Scientist: The target is a GDSL-type esterase/lipase family protein from Streptomyces mirabilis, and the binder is a nanobody, numbered sequentially along its chain.

The target sequence is: MVRGEGRPAFRAGRSRPGGVEAVVVLLGLNDIGFSETDEQPTYKPAPVVEADELIDGYRELIRQARGRGLRAIGATLLPFGGSDHWGERAAKVSREVNGWILGAGEWDAVVDLNGVLADPEDPDRLRGVYDFGDHLHPNDAGYEVMAEEVAGCF

The starting nanobody is: QVQLQESGGGLVQAGGSLRLSCTASGRTLSIITMGWFRQAPGKDREFVAAINWYGGTTDNAGSVKGRFTISRDNAKNTVYLQMNSLKPEDTAVYYCAASRGYRLRDPGFKVYWGQGTQVTVSS

Co-folded model of the target and the binder:
């Protein structure tokens, strides 16, 4: 297993043709700052992390992975509509970051976990069958689908 | 699984034009790059063109640059290869390719292939 900086990370695939190792970078919504509210309320407003700050962090992780000879696989941020973390600014940051993950071409591969887990009737929300119950965390079925999507890269 | 279906091949005279289509079906949400390779009898398969599905960035082999244009219709899960100013050396079976990797030529990621469509350019 290869850990990414500041978030859960896991080795998504190894021993595919050519013996290539990879790291999958998954950011939890808690890591982007608009969900870490009540633990540090005293010194500043709950800061909304800007999309550019997150993207710079991803770029550093990509550099670190490649410096170790690993492919860098980017995973889109999951839907979180209806959760305690939801708001217009958080939604805008998430969409901007996901647009960059999918379209900027800076990763070696991407997996669109947002699209796979989204409710087709309301794409901002986790589909009910994947939702732990808080509109934020996937349940076991959700995590299984995420693992299958990552494995499909190889 | 991802299935790719090509169409649009055929016989065309040198200097002519042809448009190939490739439609993806199955588990297509994580496909990020689609494109075309070609293979003449007795030769290695060679890269022709690719397009990034979300950003629209394209990459063309030098031998077809300026003559072939790759494009996409995301609503139809379809990529197109417009081939202009065709030459006899463009004669080949053209294969649609798709991957979750950004570069189709990266051996570290799986590439899904179509069955191929024959393009024959007569002099």
């Amino acid at each position: 297993m290869v850990r990414g900086e500041g978030r859960p990370a896991f080795r998504a695939g190894r021993s595919r043709p050519g013996g290539v190792e990879a790291v999958v970078v998954l950011l939890g919504l808690n890591d982007i700052g608009f969900s870490e509210t009540d633990e540090q309320p005293t010194y500043k407003p709950a800061p909304v992390v800007e999309a550019d700050e997150l993207i710079d962090g991803y770029r550093e992780l990509i550099r670190q992975a490649r410096g170790r000879g690993l492919r860098a696989i980017g995973a889109t941020l999951l839907p979180f509509g209806g959760s305690d973390h939801w708001g217009e600014r958080a939604a805008k940051v998430s969409r901007e970051v996901n647009g960059w993950i999918l379209g900027a071409g800076e990763w070696d591969a991407v997996v669109d976990l947002n699209g796979v887990l989204a409710d087709p009737e309301d794409p901002d929300r986790l589909r009910g069958v994947y939702d732990f119950g808080d509109h934020l965390h996937p349940n076991d079925a959700g995590y299984e689908v995420m693992a299958e999507e990552v494995a499909g890269c190889f | 699984q991802v299935q790719l279906q090509e169409s649009g091949g055929g016989l065309v005279q040198a200097g002519g034009s042809l448009r190939l289509s490739c439609t993806a079906s199955g588990r297509t949400l994580s496909i990020i790059t689609m494109g075309w390779f070609r293979q003449a009898p007795g030769k290695d398969r060679e890269f022709v063109a690719a397009i990034n599905w979300y950003g629209g960035t394209t990459d063309n082999a030098g031998s077809v640059k300026g003559r072939f244009t790759i494009s996409r219709d995301n609503a139809k899960n379809t990529v197109y290869l417009q081939m202009n100013s065709l030459k006899p050396e463009d004669t080949a079976v053209y294969y649609c390719a798709a991957s979750r990797g950004y570069r189709l030529r990266d051996p570290g990621f799986k590439v899904y292939w179509g069955q191929g469509t024959q393009v024959t350019v007569s002099s």

Where do they meet?

Colleague: At a patch of helices, strands and loops where hydrophobic residues lie among charged ones. All structures and binding effects here are model predictions, and experiments might show otherwise. The binder's CDR3 makes backbone hydrogen bonds to target D108, V110 and C153, with salt bridges to R71 and E149. CDR1 reaches target V110, V116 and E149, while CDR2 rests against target L102.

Scientist: What does I32L+G55V+G108D do?

Colleague: Predicted binding is essentially unchanged, so the start remains the running best. Binder L32 keeps the contact with target V110. Where the glycines only grazed the surface, V55 meets target G103, and binder D108 lies against target V20 and forms a salt bridge with R71. Hydrogen bonds shift elsewhere, and the added contacts bring no net gain.

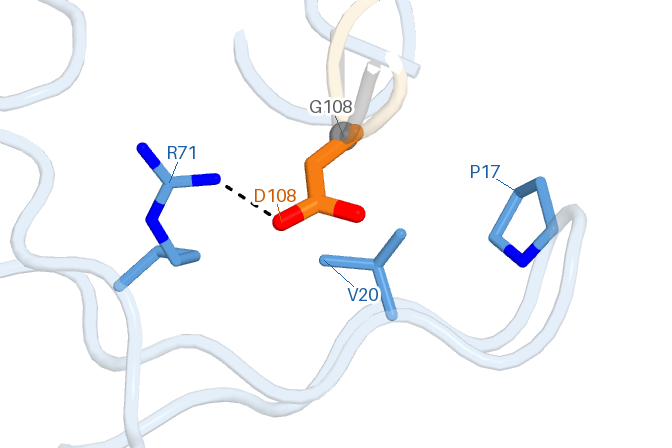
G108D is shown with the old residue gray, the new one orange, and target P17, V20 and R71 blue. Here and below, any dashes link polar atoms that lie close in one sampled model; some don't hold up in repeat predictions, and the text doesn't count them.

Scientist: And R27Y+N52D+Y54K?

Colleague: The calculation strongly disfavors it and finds no reliable pose. The candidate removes the arginine paired with target E149 and the ring lying against target L102. Either loss could matter, as could the new charge at binder position 52.

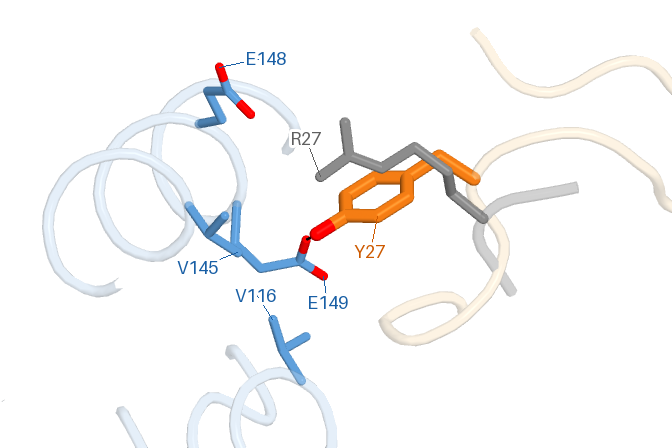
R27Y appears beside target V116, V145, E148 and E149.

Scientist: How about N52S+D106N+K110Y?

Colleague: It is a far poorer predicted binder, with no dependable placement. D106N removes the charge that paired with target R71. Binder K110 bonded to target C153 through its backbone, which tyrosine could also do, though the ring might fit badly beside target F154.

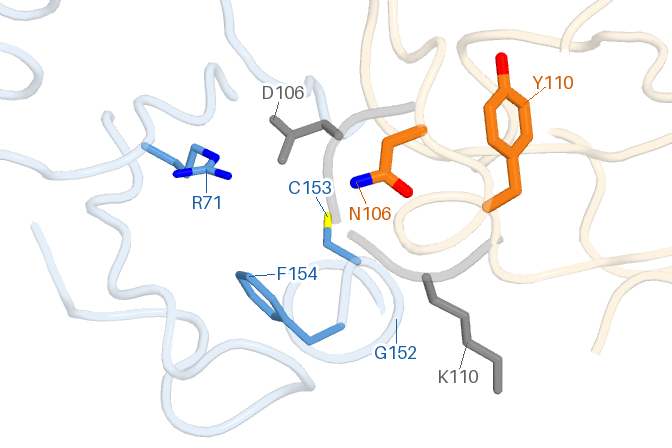
K110Y and D106N are overlaid on the earlier pose, near target R71, C153 and F154.

Scientist: What happens with G108W+F109E?

Colleague: Predicted binding is greatly reduced, and the pose is uncertain. Binder F109 nestled among target R71, I73, D108, A109, C153 and F154. Putting a carboxylate in that largely nonpolar spot is probably costly, although the bulky tryptophan may contribute.

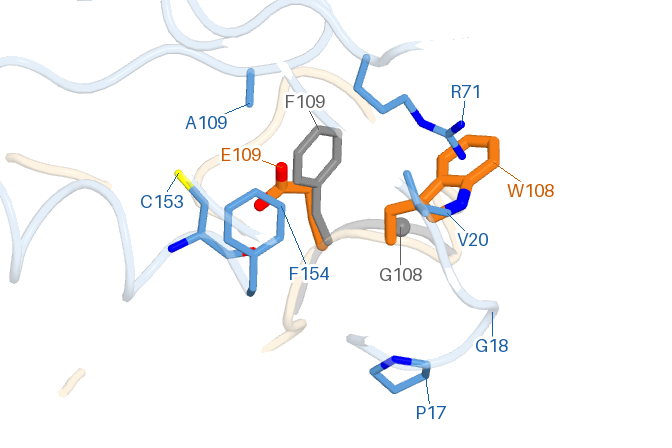
F109E and G108W are overlaid on the earlier pose, near target V20, R71, A109 and F154.

Scientist: And L29V+Y54M+D106Y?

Colleague: It is predicted to impair binding severely, leaving no trustworthy pose. The original residues touched target V116, L102 and R71, respectively. A shorter side chain, a missing ring and a lost salt bridge could each weaken the fit.

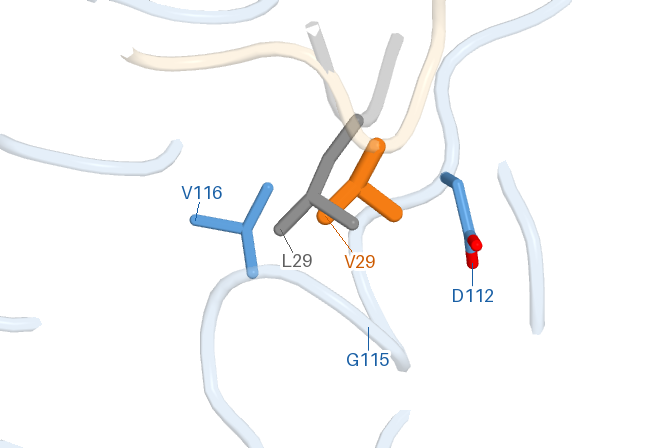
L29V is drawn with target D112, G115 and V116.

Scientist: How does L29F+I31T+G108D fare?

Colleague: It is strongly disfavored by the calculation, which cannot place it reliably. Binder L29 touched target V116, I31 had no stable partner, and G108D appeared in a tolerated candidate. The contacts do not explain this result.

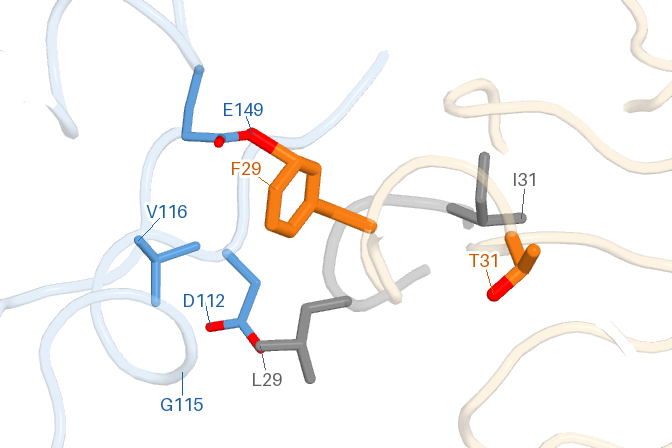
L29F and I31T appear with target D112, G115, V116 and E149.

Scientist: What about R27N+N52L+R100N?

Colleague: That is predicted to be very damaging, and no clear pose emerges. Both arginines formed salt bridges with target E149, and R100 also lay along target G152 and C153. Asparagine has neither their charge nor their reach, a plausible cause.

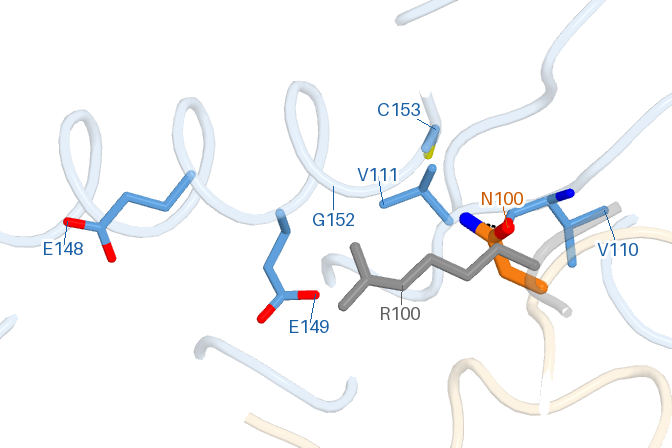
R100N is shown among target V110, E149, G152 and C153.

Scientist: And L29F+W53L+Y102L?

Colleague: It is predicted to improve binding and becomes the running best. Binder F29 covers target G115 as well as V116, and S30 gains contacts with target V111 and D112. Binder L102 keeps tyrosine's contact with target G105 and its backbone bond to D108, while position 53 still lacks a stable partner. Broader CDR1 packing may help, but L29F also appeared in a disfavored candidate, so no mutation earns the credit alone.

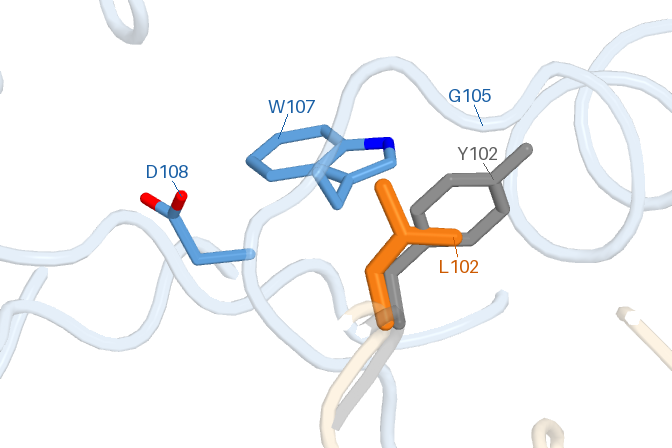
Y102L sits beside target G105, W107 and D108.

Scientist: On that background, what does R100D+D106T do?

Colleague: Predicted binding is sharply reduced, with no credible pose. The mutations remove the binder's charges in salt bridges to target E149 and R71. Aspartate at position 100 may also repel the glutamate that arginine attracted.

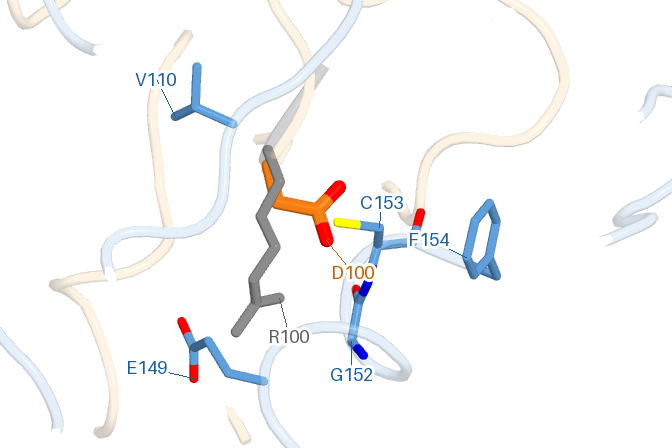
R100D is overlaid on the earlier pose, near target V110, E149, G152 and C153.

Scientist: How about P107L+G108E?

Colleague: The calculation favors it, and both mutations carry forward. Binder E108 packs against target R71 and forms a salt bridge where glycine only brushed it, while binder D106 loses its own bridge. L107 gives up proline's faint contact with that arginine. Binder L102 also gains packing against target W107, D108 and A109. These gains may outweigh having E108 near the like charge of target D108.

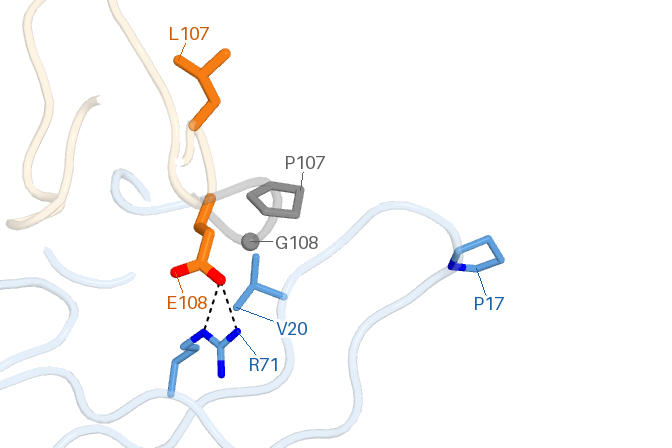
G108E and P107L appear with target P17, V20 and R71.

Scientist: And S30D+N52Y+E108D?

Colleague: It is a much poorer predicted binder than the running best. Binder S30 hydrogen-bonded to target E149, whereas D30 puts a negative charge beside it. Repulsion is the likeliest explanation, since binder Y52 keeps a bond to the backbone of target L102, and binder D108 keeps the bridge to target R71.

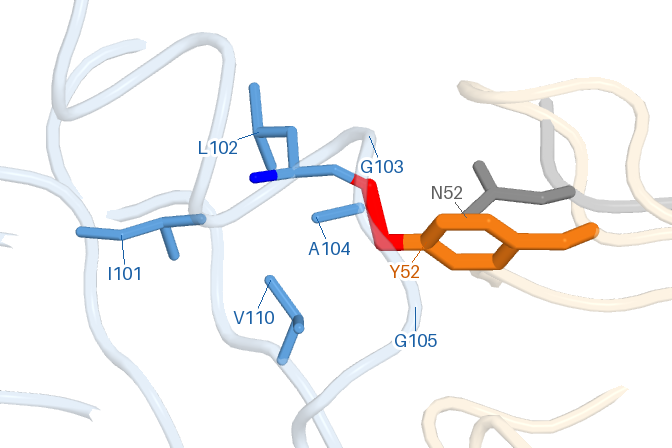
N52Y is drawn with target L102, G103, A104 and V110.

Scientist: What comes of F29R+L102R?

Colleague: Predicted binding is reduced. Binder R29 gains a salt bridge to target D112 but leaves V116. Binder R102 retains the backbone bond to target D108, yet loses packing against G105, A109 and V110 and approaches the positive target R66. The new bridge apparently cannot repay those costs.

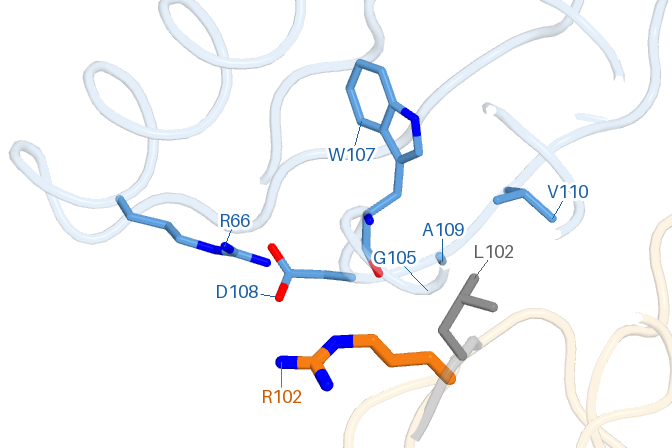
L102R is shown among target R66, W107, D108 and V110.

Scientist: And I32V+L53W+L102Y?

Colleague: It is predicted to impair binding greatly. Binder V32 still touches target V110, and W53 has no steady partner. Binder Y102 keeps target G105 and the backbone bond, but loses leucine's packing from target W107 through V110. Leucine seems to suit this background better, though the mutation is not isolated.

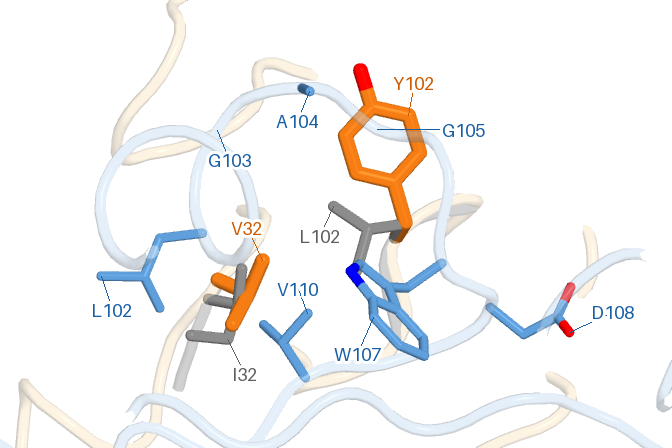
L102Y and I32V appear beside target G105, W107, D108 and V110.

Scientist: What does S30M+Y54T+R100K give?

Colleague: A far poorer predicted binder. M30 loses serine's hydrogen bond to target E149, while T54 still meets target L102. Binder K100 preserves the bridge to E149 but loses its bond and packing with target G152. Charge alone may not replace arginine's broad hydrogen-bonding tip.

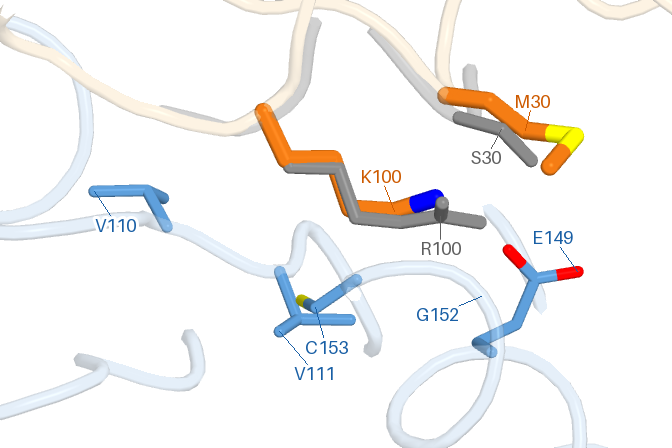
R100K and S30M are drawn with target V110, E149, G152 and C153.

Scientist: And I32F+R100K+G101N?

Colleague: The calculation strongly disfavors it. Binder K100 again misses target G152, F32 loses isoleucine's contact with target V110, and N101, like glycine, only skims target D108 and A109. Suspicion of lysine grows, but an oversized residue at position 32 could also be responsible.

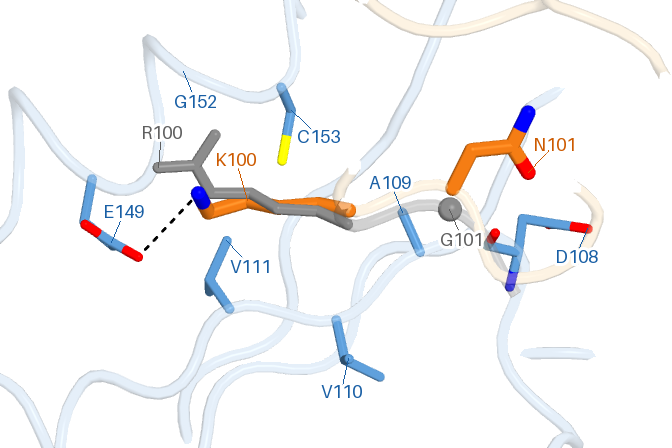
R100K and G101N appear with target D108, A109, E149 and G152.

Scientist: How does S30R+I32P+G55N fare?

Colleague: It is predicted to be advantageous and becomes the running best. Binder R30 trades serine's bond to target E149 for a salt bridge with D112 and packing along G115 and V116. P32 keeps the contact with target V110, and N55 bonds to the backbone of target G103, which glycine hardly reached. Binder R27 switches from target E149 to E148. The new polar contacts plausibly outweigh some lost CDR3 packing.

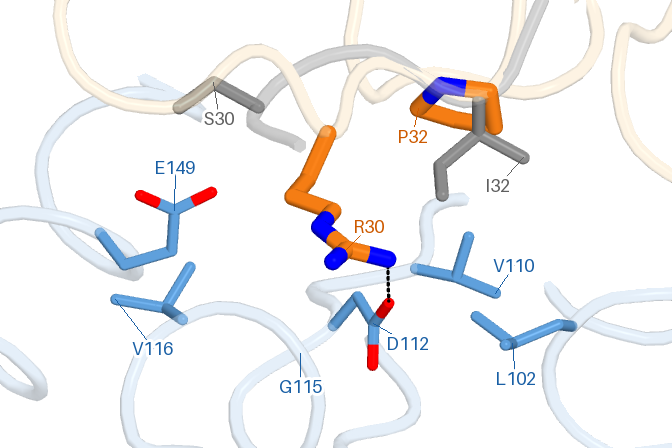
S30R and I32P are shown with target V110, D112, G115 and V116.

Scientist: What about L102K+F109Y+Y112T?

Colleague: Predicted binding is greatly reduced. Binder K102 gains a bond to the backbone of target G105 but loses W107 and V110. Y109 picks up target F154 while leaving R71 and I73, and T112 drops a marginal contact with target G152. Lost hydrophobic packing is a reasonable explanation.

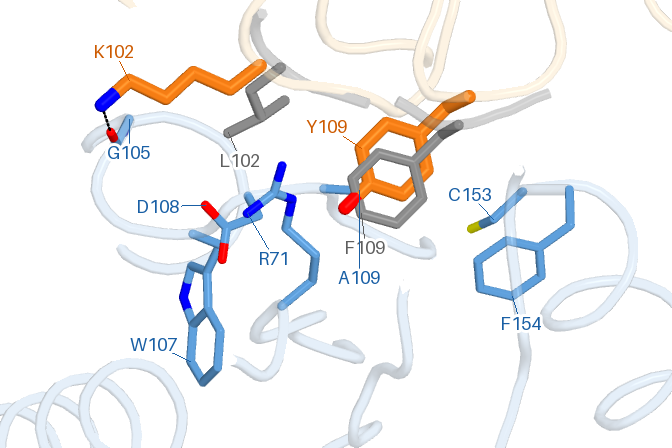
F109Y and L102K sit among target R71, G105, W107 and F154.

Scientist: And R27W+G101L+K110I?

Colleague: It is predicted to be highly damaging, and its placement is unresolved. R27W removes the charge paired with target E148, K110I alters the side chain against target F154, and leucine may crowd the space glycine occupied near target D108 and A109.

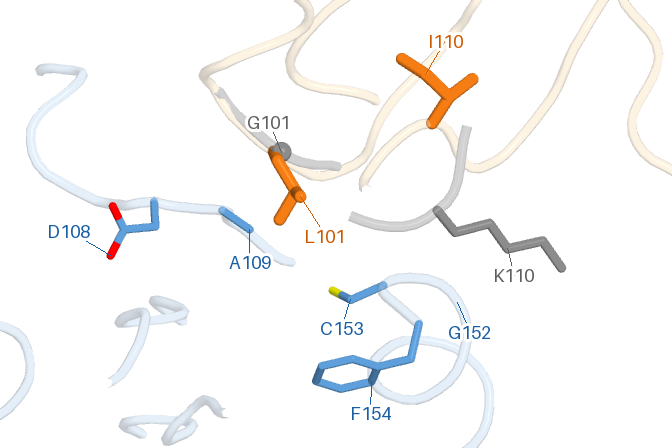
K110I and G101L are overlaid on the earlier pose, near target D108, A109, C153 and F154.

Scientist: Which design is best overall?

Colleague: The one carrying L29F+S30R+I32P+W53L+G55N+Y102L+P107L+G108E. It is a far better predicted binder than the start, with a confidently modelled interface.

Its sequence is: QVQLQESGGGLVQAGGSLRLSCTASGRTFRIPTMGWFRQAPGKDREFVAAINLYNGTTDNAGSVKGRFTISRDNAKNTVYLQMNSLKPEDTAVYYCAASRGLRLRDLEFKVYWGQGTQVTVSS

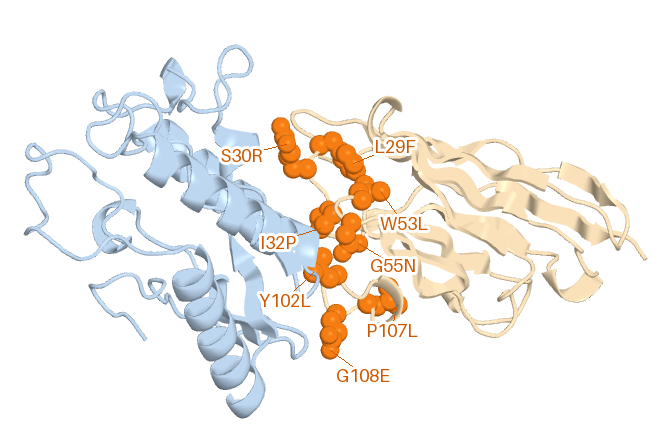
The whole complex shows the target in pale blue and the binder in pale orange, with mutated side chains as orange spheres.

Scientist: So what does this target want from a binder?

Colleague: The predictions favor a CDR3 whose backbone bonds to target V110, D108 and C153 through binder positions 100, 102 and 110. They favor arginine at 100 to reach both target E149 and G152, leucine at 102 against target W107 and V110, an acidic residue such as E108 facing target R71, and phenylalanine at 109 against target I73 and A109.

In the other loops, they favor arginines at 27 and 30 facing target E148 and D112, a compact nonpolar residue at 32 over target V110, and Y54 and N55 against target L102 and G103.

Candidates are disfavored when they put acids at binder positions 30, 100 or 109, put positive charge at 102, or replace R27 or R100. Because the mutations always come in groups, each single-position preference remains an inference.